An arginine in a loop, next to a tryptophan, was the most distinctive residue of the site on the target, a bacterial DUF3795 domain-containing protein. The binder was a nanobody (VHH).

Target sequence: MEEKITLCGDNCLVCPRYNAKSDEELKKVAELWYRVGWRNTVVSNVEISCLGCSSHKQCTYRLVECIQEHNVNKCNQCRKYPCEKINHMLIRSEEYKRNCKIKCSHEEYSILEKAFFEKEINLAK

Starting nanobody: QVQLVESGGGLVQAGGSLRLSCAASGFTVSYYQMRWYRQAPGKEREWVAAINPGDGRTYYADSVKGRFTISRDNAKNTVYLQMNSLKPEDTAVYYCNVEIGYGHPIGRNYWGQGTQVTVSA

Here is the predicted structure of the unmutated complex.
Amino acid sequence: MEEKITLCGDNCLVCPRYNAKSDEELKKVAELWYRVGWRNTVVSNVEISCLGCSSHKQCTYRLVECIQEHNVNKCNQCRKYPCEKINHMLIRSEEYKRNCKIKCSHEEYSILEKAFFEKEINLAK
Amino acid sequence: QVQLVESGGGLVQAGGSLRLSCAASGFTVSYYQMRWYRQAPGKEREWVAAINPGDGRTYYADSVKGRFTISRDNAKNTVYLQMNSLKPEDTAVYYCNVEIGYGHPIGRNYWGQGTQVTVSA
């Protein structure tokens, strides 16, 4: 199975946003993002749609610029890893994880956990 | 500061062509998926085309395939939409878009101000 791990350690293959194809699936994603506080409103299907990640991978903290500046392909190749930016990102990820445990069903949380809350494990690969 | 500025819109007869430009600043266009959307009066904004970072693979909505081409000029940090065989239903405000920096919450969409395209019968 091909993994699509972003620079920040997220997993696109299991991400409900990336995998949403129909209008109804996109609406469910927009409602979930609102419920967990990742958006301030239930945004339109157009705004929530996701065309996927690329080999350069868009990242939560603009890490694509950082890897270019440090002349590496991913963060674990940098001599400063784990740097302040990565550590701060992981701390915030734990806050999001706790919030999702409260606001999500067990099934929703299981998917979000695999997609967004295994960053440290994925970054080490 | 991330900024997108569209230009190149105008009035054109059906069957004609236009080329839209999106000048970007505050980020490098080749590092991000760049997209075009459009919004006709009274309708929802709809996706039109995308170009991926790096290799530049392109994607199109079915309604524009074969007629529209997205491209970029990395030296000018600019994205283009070449629109051929224009139809009255292509009439819309066209927007350039990028999603970068997921901050809090995840991801932020940046939009330009839009450029009006009007296709007369």
């Amino acid at each position: 199975m091909e993994e699509k791990i972003t620079l920040c350690g997220d997993n696109c293959l299991v991400c409900p946003r990336y995998n949403a194809k129909s209008d109804e699936e996109l609406k469910k994603v927009a409602e979930l993002w609102y419920r967990v506080g990742w958006r301030n409103t239930v945004v339109s299907n157009v705004e929530i749609s996701c065309l996927g990640c690329s080999s350069h991978k868009q990242c939560t903290y603009r890490l694509v610029e950082c890897i270019q500046e440090h002349n590496v392909n991913k963060c674990n190749q940098c001599r400063k890893y784990p740097c302040e930016k990565i550590n701060h990102m992981l701390i915030r990820s734990e806050e999001y994880k706790r919030n999702c445990k409260i606001k999500c069903s067990h099934e929703e949380y299981s998917i979000l956990e695999k997609a967004f809350f295994e960053k440290e494990i994925n970054l080490a690969k | 500061q991330v900024q997108l500025v569209e230009s190149g819109g105008g009035l054109v007869q059906a069957g004609g062509s236009l080329r839209l430009s999106c000048a970007a600043s505050g980020f490098t266009v080749s590092y991000y998926q760049m997209r075009w959307y459009r919004q006709a009066p009274g309708k929802e904004r709809e996706w039109v085309a995308a170009i991926n970072p790096g290799d530049g693979r392109t994607y199109y909505a079915d309604s524009v395939k074969g007629r529209f081409t997205i491209s970029r000029d990395n030296a000018k940090n600019t994205v283009y939409l070449q629109m051929n065989s224009l139809k009255p239903e292509d009439t819309a405000v066209y927007y350039c878009n990028v999603e970068i920096g997921y901050g809090h919450p995840i991801g932020r969409n940046y939009w330009g101000q839009g450029t009006q395209v009007t296709v007369s019968a």

All structures and outcomes here were predicted with a structural model, and none was checked by experiment. Residues were numbered sequentially along each chain, not by an antibody scheme. The starting design served as the first running best, although it could not be placed on the target with confidence.

Trial 1, Q33K+Y102Q, put a positive charge into CDR1 and exchanged an aromatic ring in CDR3 for an amide. Neither old residue had contacts that could be assigned. The pair ranked worse than the start. Its placement was also uncertain, so no structural explanation was available.

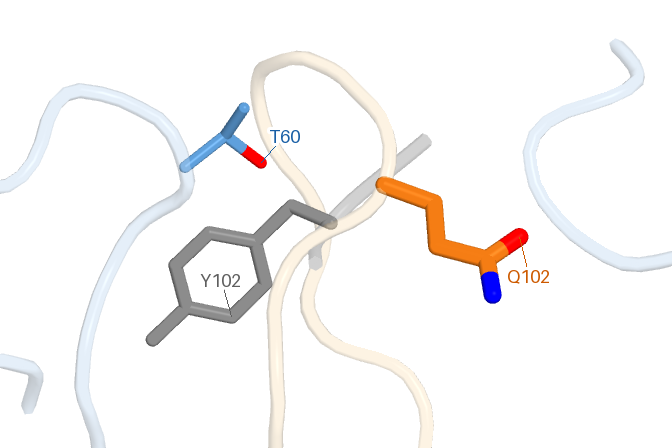
Y102Q near target T60, with the old side chain in gray, the new one in orange and target residues in blue. The close-ups each come from a single predicted structure, whose polar contacts are dashed; the discussion ignores those that don't recur across predictions.

Trial 2, Y31D+Y102I, replaced two tyrosines whose partners were unknown, one in CDR1 with a short acid and one in CDR3 with a branched hydrocarbon. The calculation disfavored the variant. No reliable pose emerged, and the effects of the two edits could not be separated.

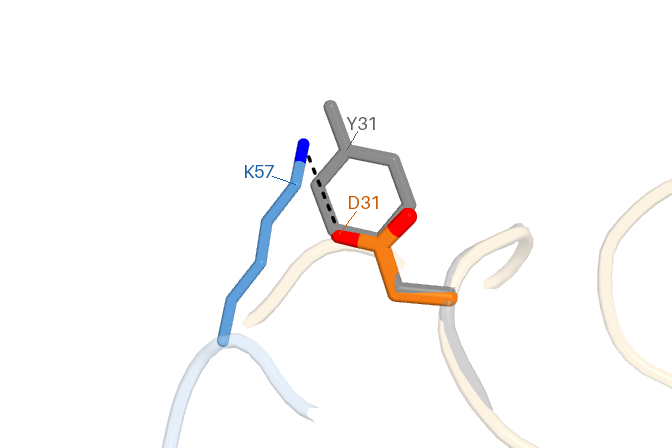
Y31D shown with target K57.

In trial 3, Y31L+I106Y removed a ring from CDR1 and added one to CDR3, again at positions with no known contacts. The result was inferior by the score. The nanobody still had no well-defined place on the target, and the start remained the running best.

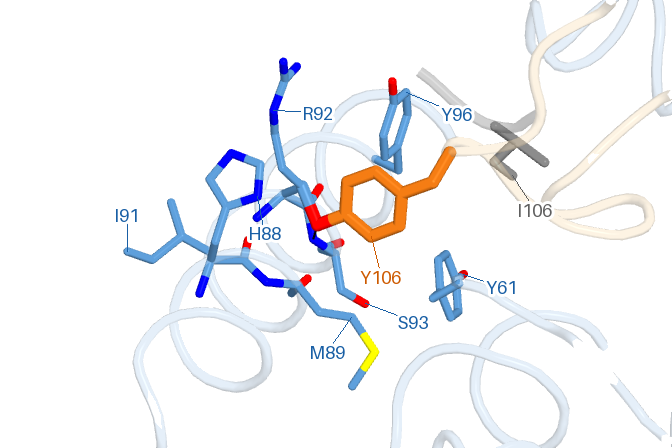
I106Y among target residues including Y61, M89, R92 and Y96.

Trial 4, Y31E+I106L, changed the same two unplaced residues, this time to an acid and to an isomer of isoleucine. It ranked worse. With the binding geometry unresolved, contacts could not account for the loss.

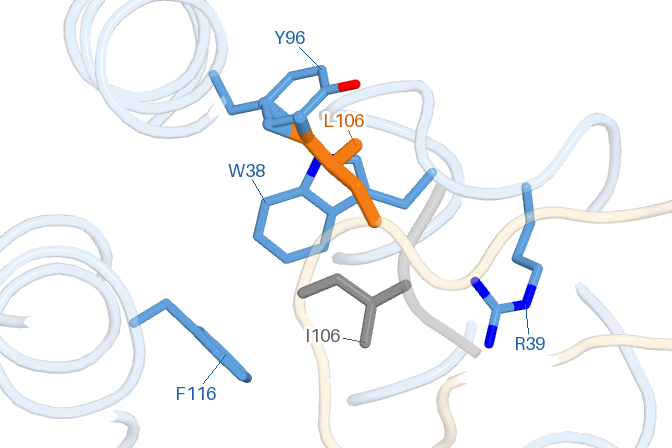
I106L with target W38, R39, Y96 and F116.

Trial 5, G54Y+G107S, gave side chains to two glycines, one in CDR2 and one in CDR3, neither of which had an identifiable partner. The modelled interaction got stronger, and this design became the running best. The nanobody now took up a defined pose, with Y54 resting against target V64 and S107 hydrogen-bonded to target R39. A tyrosine ring can cover an exposed valine, and a serine hydroxyl can accept a hydrogen bond from arginine. Replacing glycines may also have made the loops less flexible. Either edit, or both, could have produced the gain.

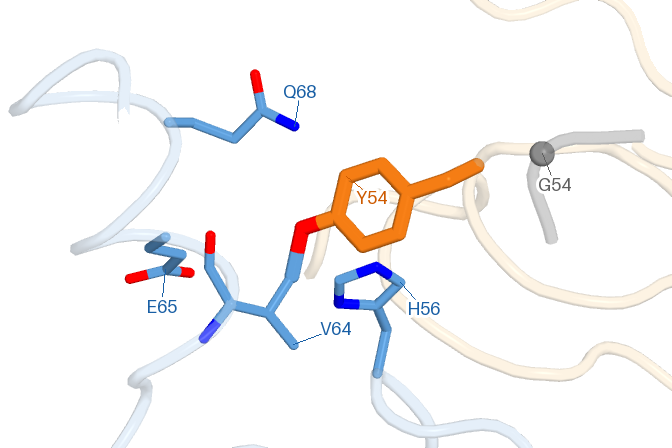
G54Y beside target H56, V64, E65 and Q68.

Trial 6 was the single CDR3 edit P105K. The proline had lain against target W38 and F116, while its backbone made a hydrogen bond to target R39. The edit was predicted to destabilize the complex and was dropped. The lysine variant could not be placed reliably. A compact, nonpolar ring probably suited those aromatic residues better than a long charged chain did, and proline may also have held the loop in shape.

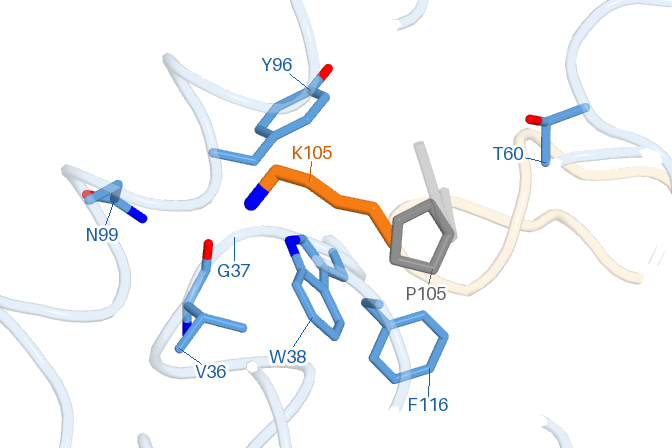
P105K with target residues including W38, Y96 and F116.

Trial 7, G103H, added an imidazole ring at a CDR3 position whose backbone had been hydrogen-bonded to target T60. It ranked worse than the running best. The pose became uncertain, leaving no new contacts to interpret. Histidine may have been a poor match in size or chemistry for the surface around target T60, R92 and Y96.

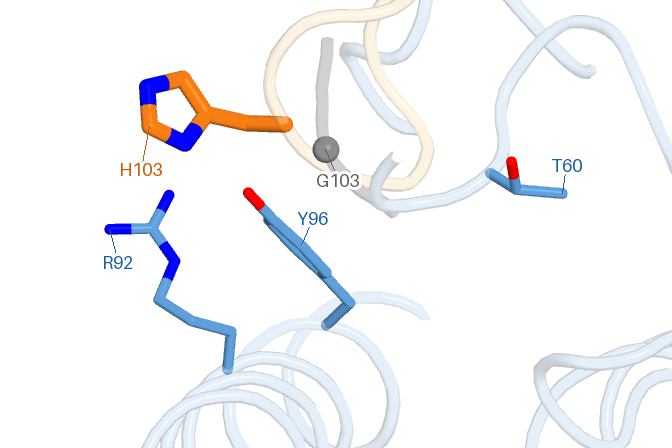
G103H near target T60, R92 and Y96.

Trial 8, Y54D+S107G, put an acid in place of the ring lying on target V64 and removed the serine that bonded to target R39. The modelled interaction got weaker, and the defined pose disappeared. Aspartate would be a poor partner for a valine, and glycine has no hydroxyl to offer an arginine. This supported the value of the pair from trial 5 without showing which member mattered more.

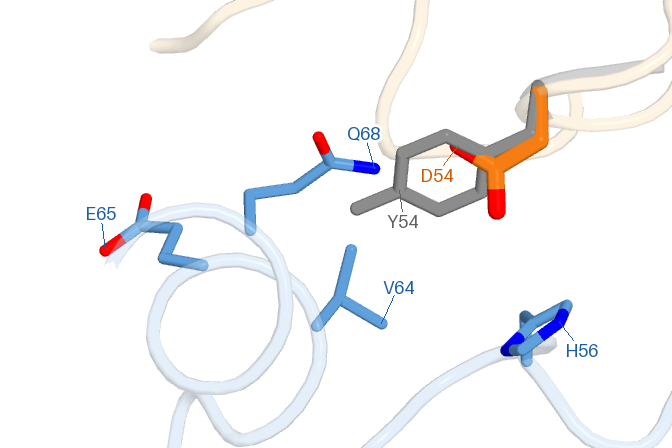
Y54D with target H56, V64, E65 and Q68.

Trial 9, G103R+N109Q, altered two CDR3 residues: the glycine with a backbone bond to target T60, and an asparagine that sat against target E47. The calculation strongly disfavored the combination. No dependable contacts remained to inspect. A long cation at position 103 might have been unwelcome near target R92, but the longer amide at 109 could also have been responsible.

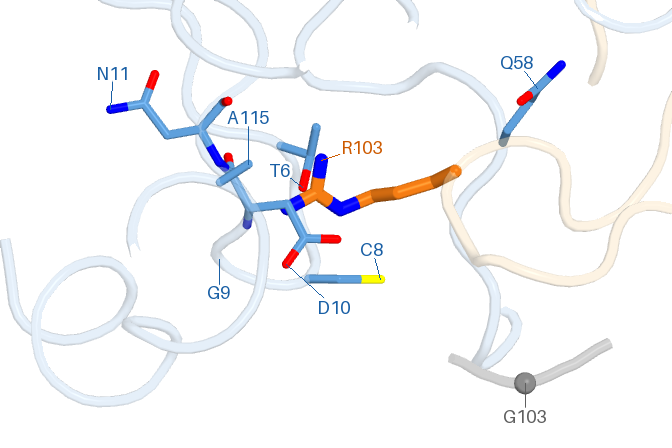
G103R with target residues including D10, N11 and Q58.

Trial 10, N109F, changed only the asparagine beside target E47, making it a nonpolar aromatic residue. This ranked far worse, and the model no longer settled on a pose. The surroundings were highly charged, with target R17 and R39 as well as E47 nearby. A phenyl ring may have crowded these groups or screened them from water while offering no hydrogen bond in return.

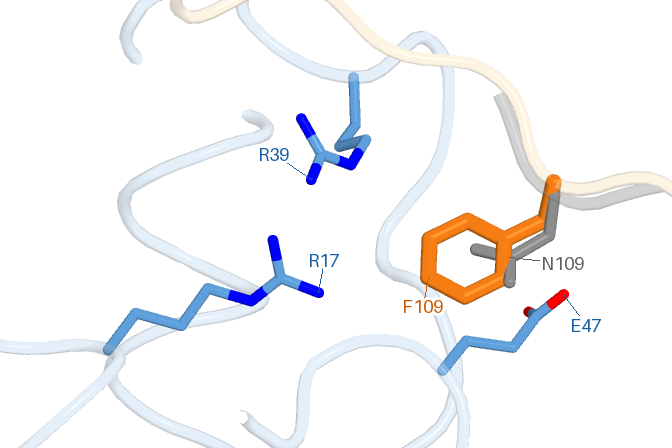
N109F among target R17, R39 and E47.

In trial 11, Y31Q+E99Q, glutamine replaced both a tyrosine that only grazed target E65 and a CDR3 glutamate that formed salt bridges with target R17 and R39. The pair was predicted to destabilize the complex greatly. The variant had no trustworthy placement. Glutamine keeps the shape of glutamate without its charge, so loss of the salt bridges was the likeliest cause, though E99Q was not tested alone.

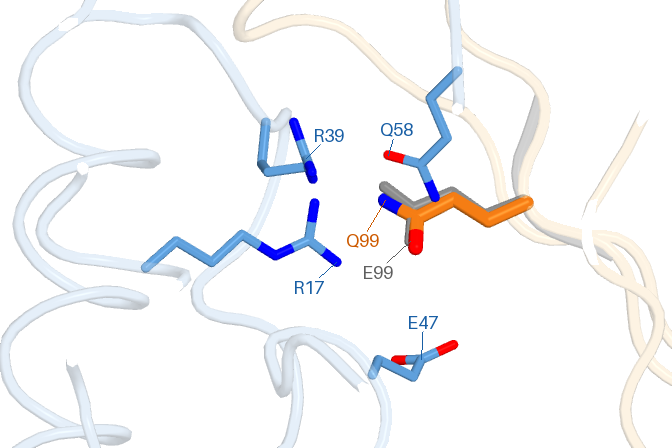
E99Q with target R17, R39, E47 and Q58.

Trial 12, Y31K+P105I, put a cation at the position brushing target E65 and swapped the proline on target W38 and F116 for another hydrophobic residue. By the score it was inferior to the running best, and its pose was doubtful. Together with P105K, this suggested that the ring shape of proline mattered, although the lysine at 31 could have contributed to the loss.

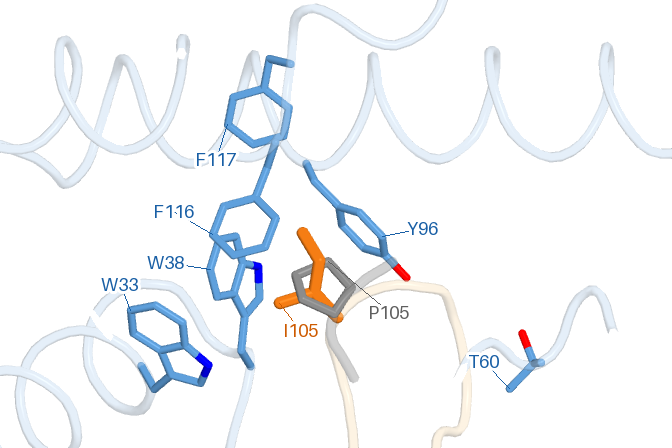
P105I among target residues including W33, W38, Y96 and F116.

Trial 13 was Y31R+I106Y. The binder's Y31 had made only marginal contact with target E65, whereas its I106 had nestled against target W38 and Y96. The calculation disfavored these edits, leaving the trial 5 design as the running best. New contacts could not be assigned. Tyrosine may have been too bulky for the space that isoleucine filled, but the arginine's share was unknown.

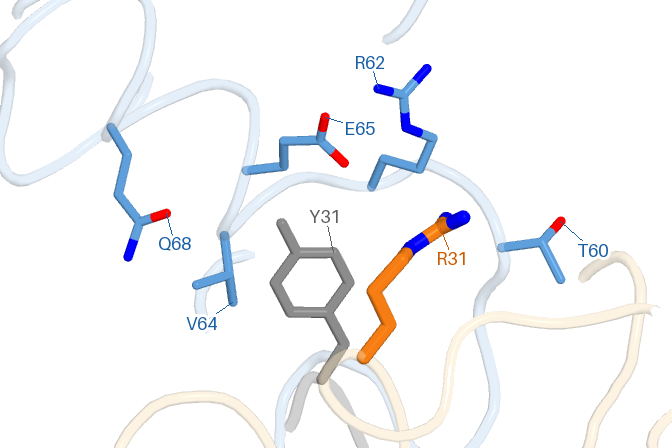
Y31R near target residues including R62, V64 and E65.

Trial 14, N109H, exchanged the asparagine lying against target E47 for a polar aromatic residue. The modelled interaction got much stronger, and the edit was carried into the running best. H109 hydrogen-bonded to target R39 and made close contact with target R39, V43 and E47, while the bond from the binder's S107 to R39 was lost. The contrast with N109F was instructive, since both were single edits to the same design. Each supplied a flat ring, but the histidine ring was smaller and could form hydrogen bonds. It probably added contact surface beyond that of asparagine while still satisfying its charged neighbors.

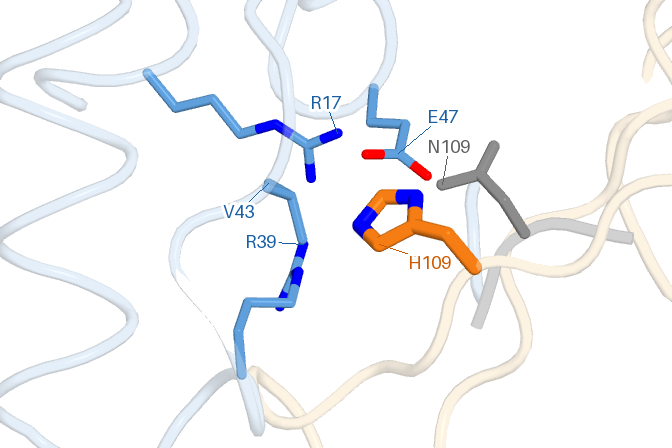
N109H with target R17, R39, V43 and E47.

Trial 15, G101R+G103D, introduced opposite charges at two CDR3 glycines. In the running best, G101 only skimmed target T60, and G103 by then had just faint contact with target T60, R92 and Y96. The pair ranked better and was kept. D103 formed a salt bridge with target R92, and it both hydrogen-bonded to and leaned on target Y96. R101 lay against target K57, bringing two positive charges close together. Elsewhere, the binder's Y32 gained contact with target Q58, and its Y54 gained a hydrogen bond to the same residue. The aspartate seemed the more plausible source of the gain, because a short acid could complement R92 as histidine and arginine could not. However, those earlier variants lacked H109, and neither edit in this pair was isolated.

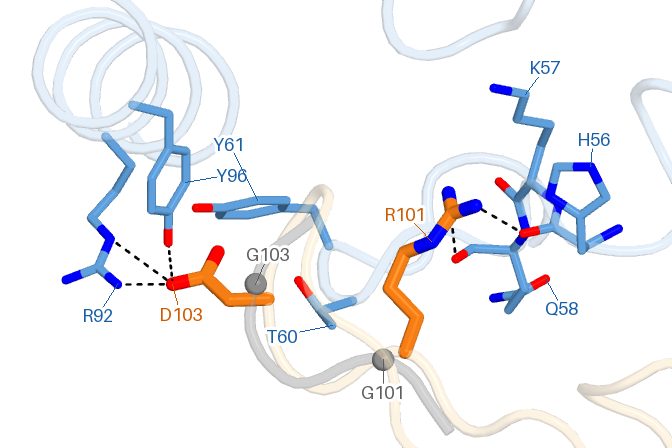
G101R+G103D with target residues including K57, Q58, R92 and Y96.

The best design overall was that of trial 15, carrying G54Y+G101R+G103D+G107S+N109H. It ranked far better than the start, and its interface was predicted with confidence.

Final nanobody: QVQLVESGGGLVQAGGSLRLSCAASGFTVSYYQMRWYRQAPGKEREWVAAINPYDGRTYYADSVKGRFTISRDNAKNTVYLQMNSLKPEDTAVYYCNVEIRYDHPISRHYWGQGTQVTVSA

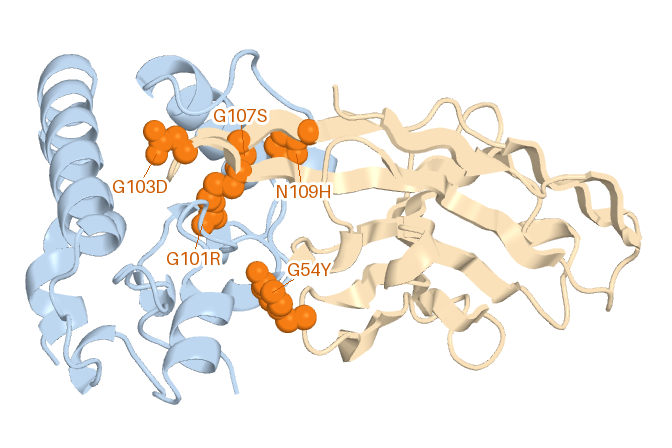
The whole final complex, with the target in pale blue, the binder in pale orange and the side chains that differ from the start as orange spheres.

Taken together, the predictions favored a binder whose CDR3 complemented the target's arginines. An acid at 99 paired with target R17 and R39, and a short acid at 103 paired with target R92. A small, hydrogen-bonding ring at 109 fitted among target R39, V43 and E47, and this histidine was the only gain traced to a single edit. Compact nonpolar residues, P105 and I106, covered target W38 and Y96. On either side of them, H104 hydrogen-bonded to target D10 and K119, and S107 bonded backbone to backbone with target W38.

Around that core, the modelled interface relied largely on aromatic side chains. The binder's Y54 lay across target Q58, V64 and E65, and its Y31 ended up against target R62 and hydrogen-bonded to E65. Framework residues Y37, W47 and W111 covered the patch formed by target V46, E47 and L51, although they, like H104, were never edited.

The clearest things to avoid, by the calculation, were a nonpolar phenyl ring at 109, lysine in place of the proline at 105, and histidine at 103. Paired edits argued less directly against neutralizing E99, putting arginine at 103, enlarging I106 or replacing the tyrosines at 31 and 54. On the whole, the predictions favored acids and hydrogen-bonding groups facing this target's arginines, with compact hydrophobic side chains on its aromatic patch.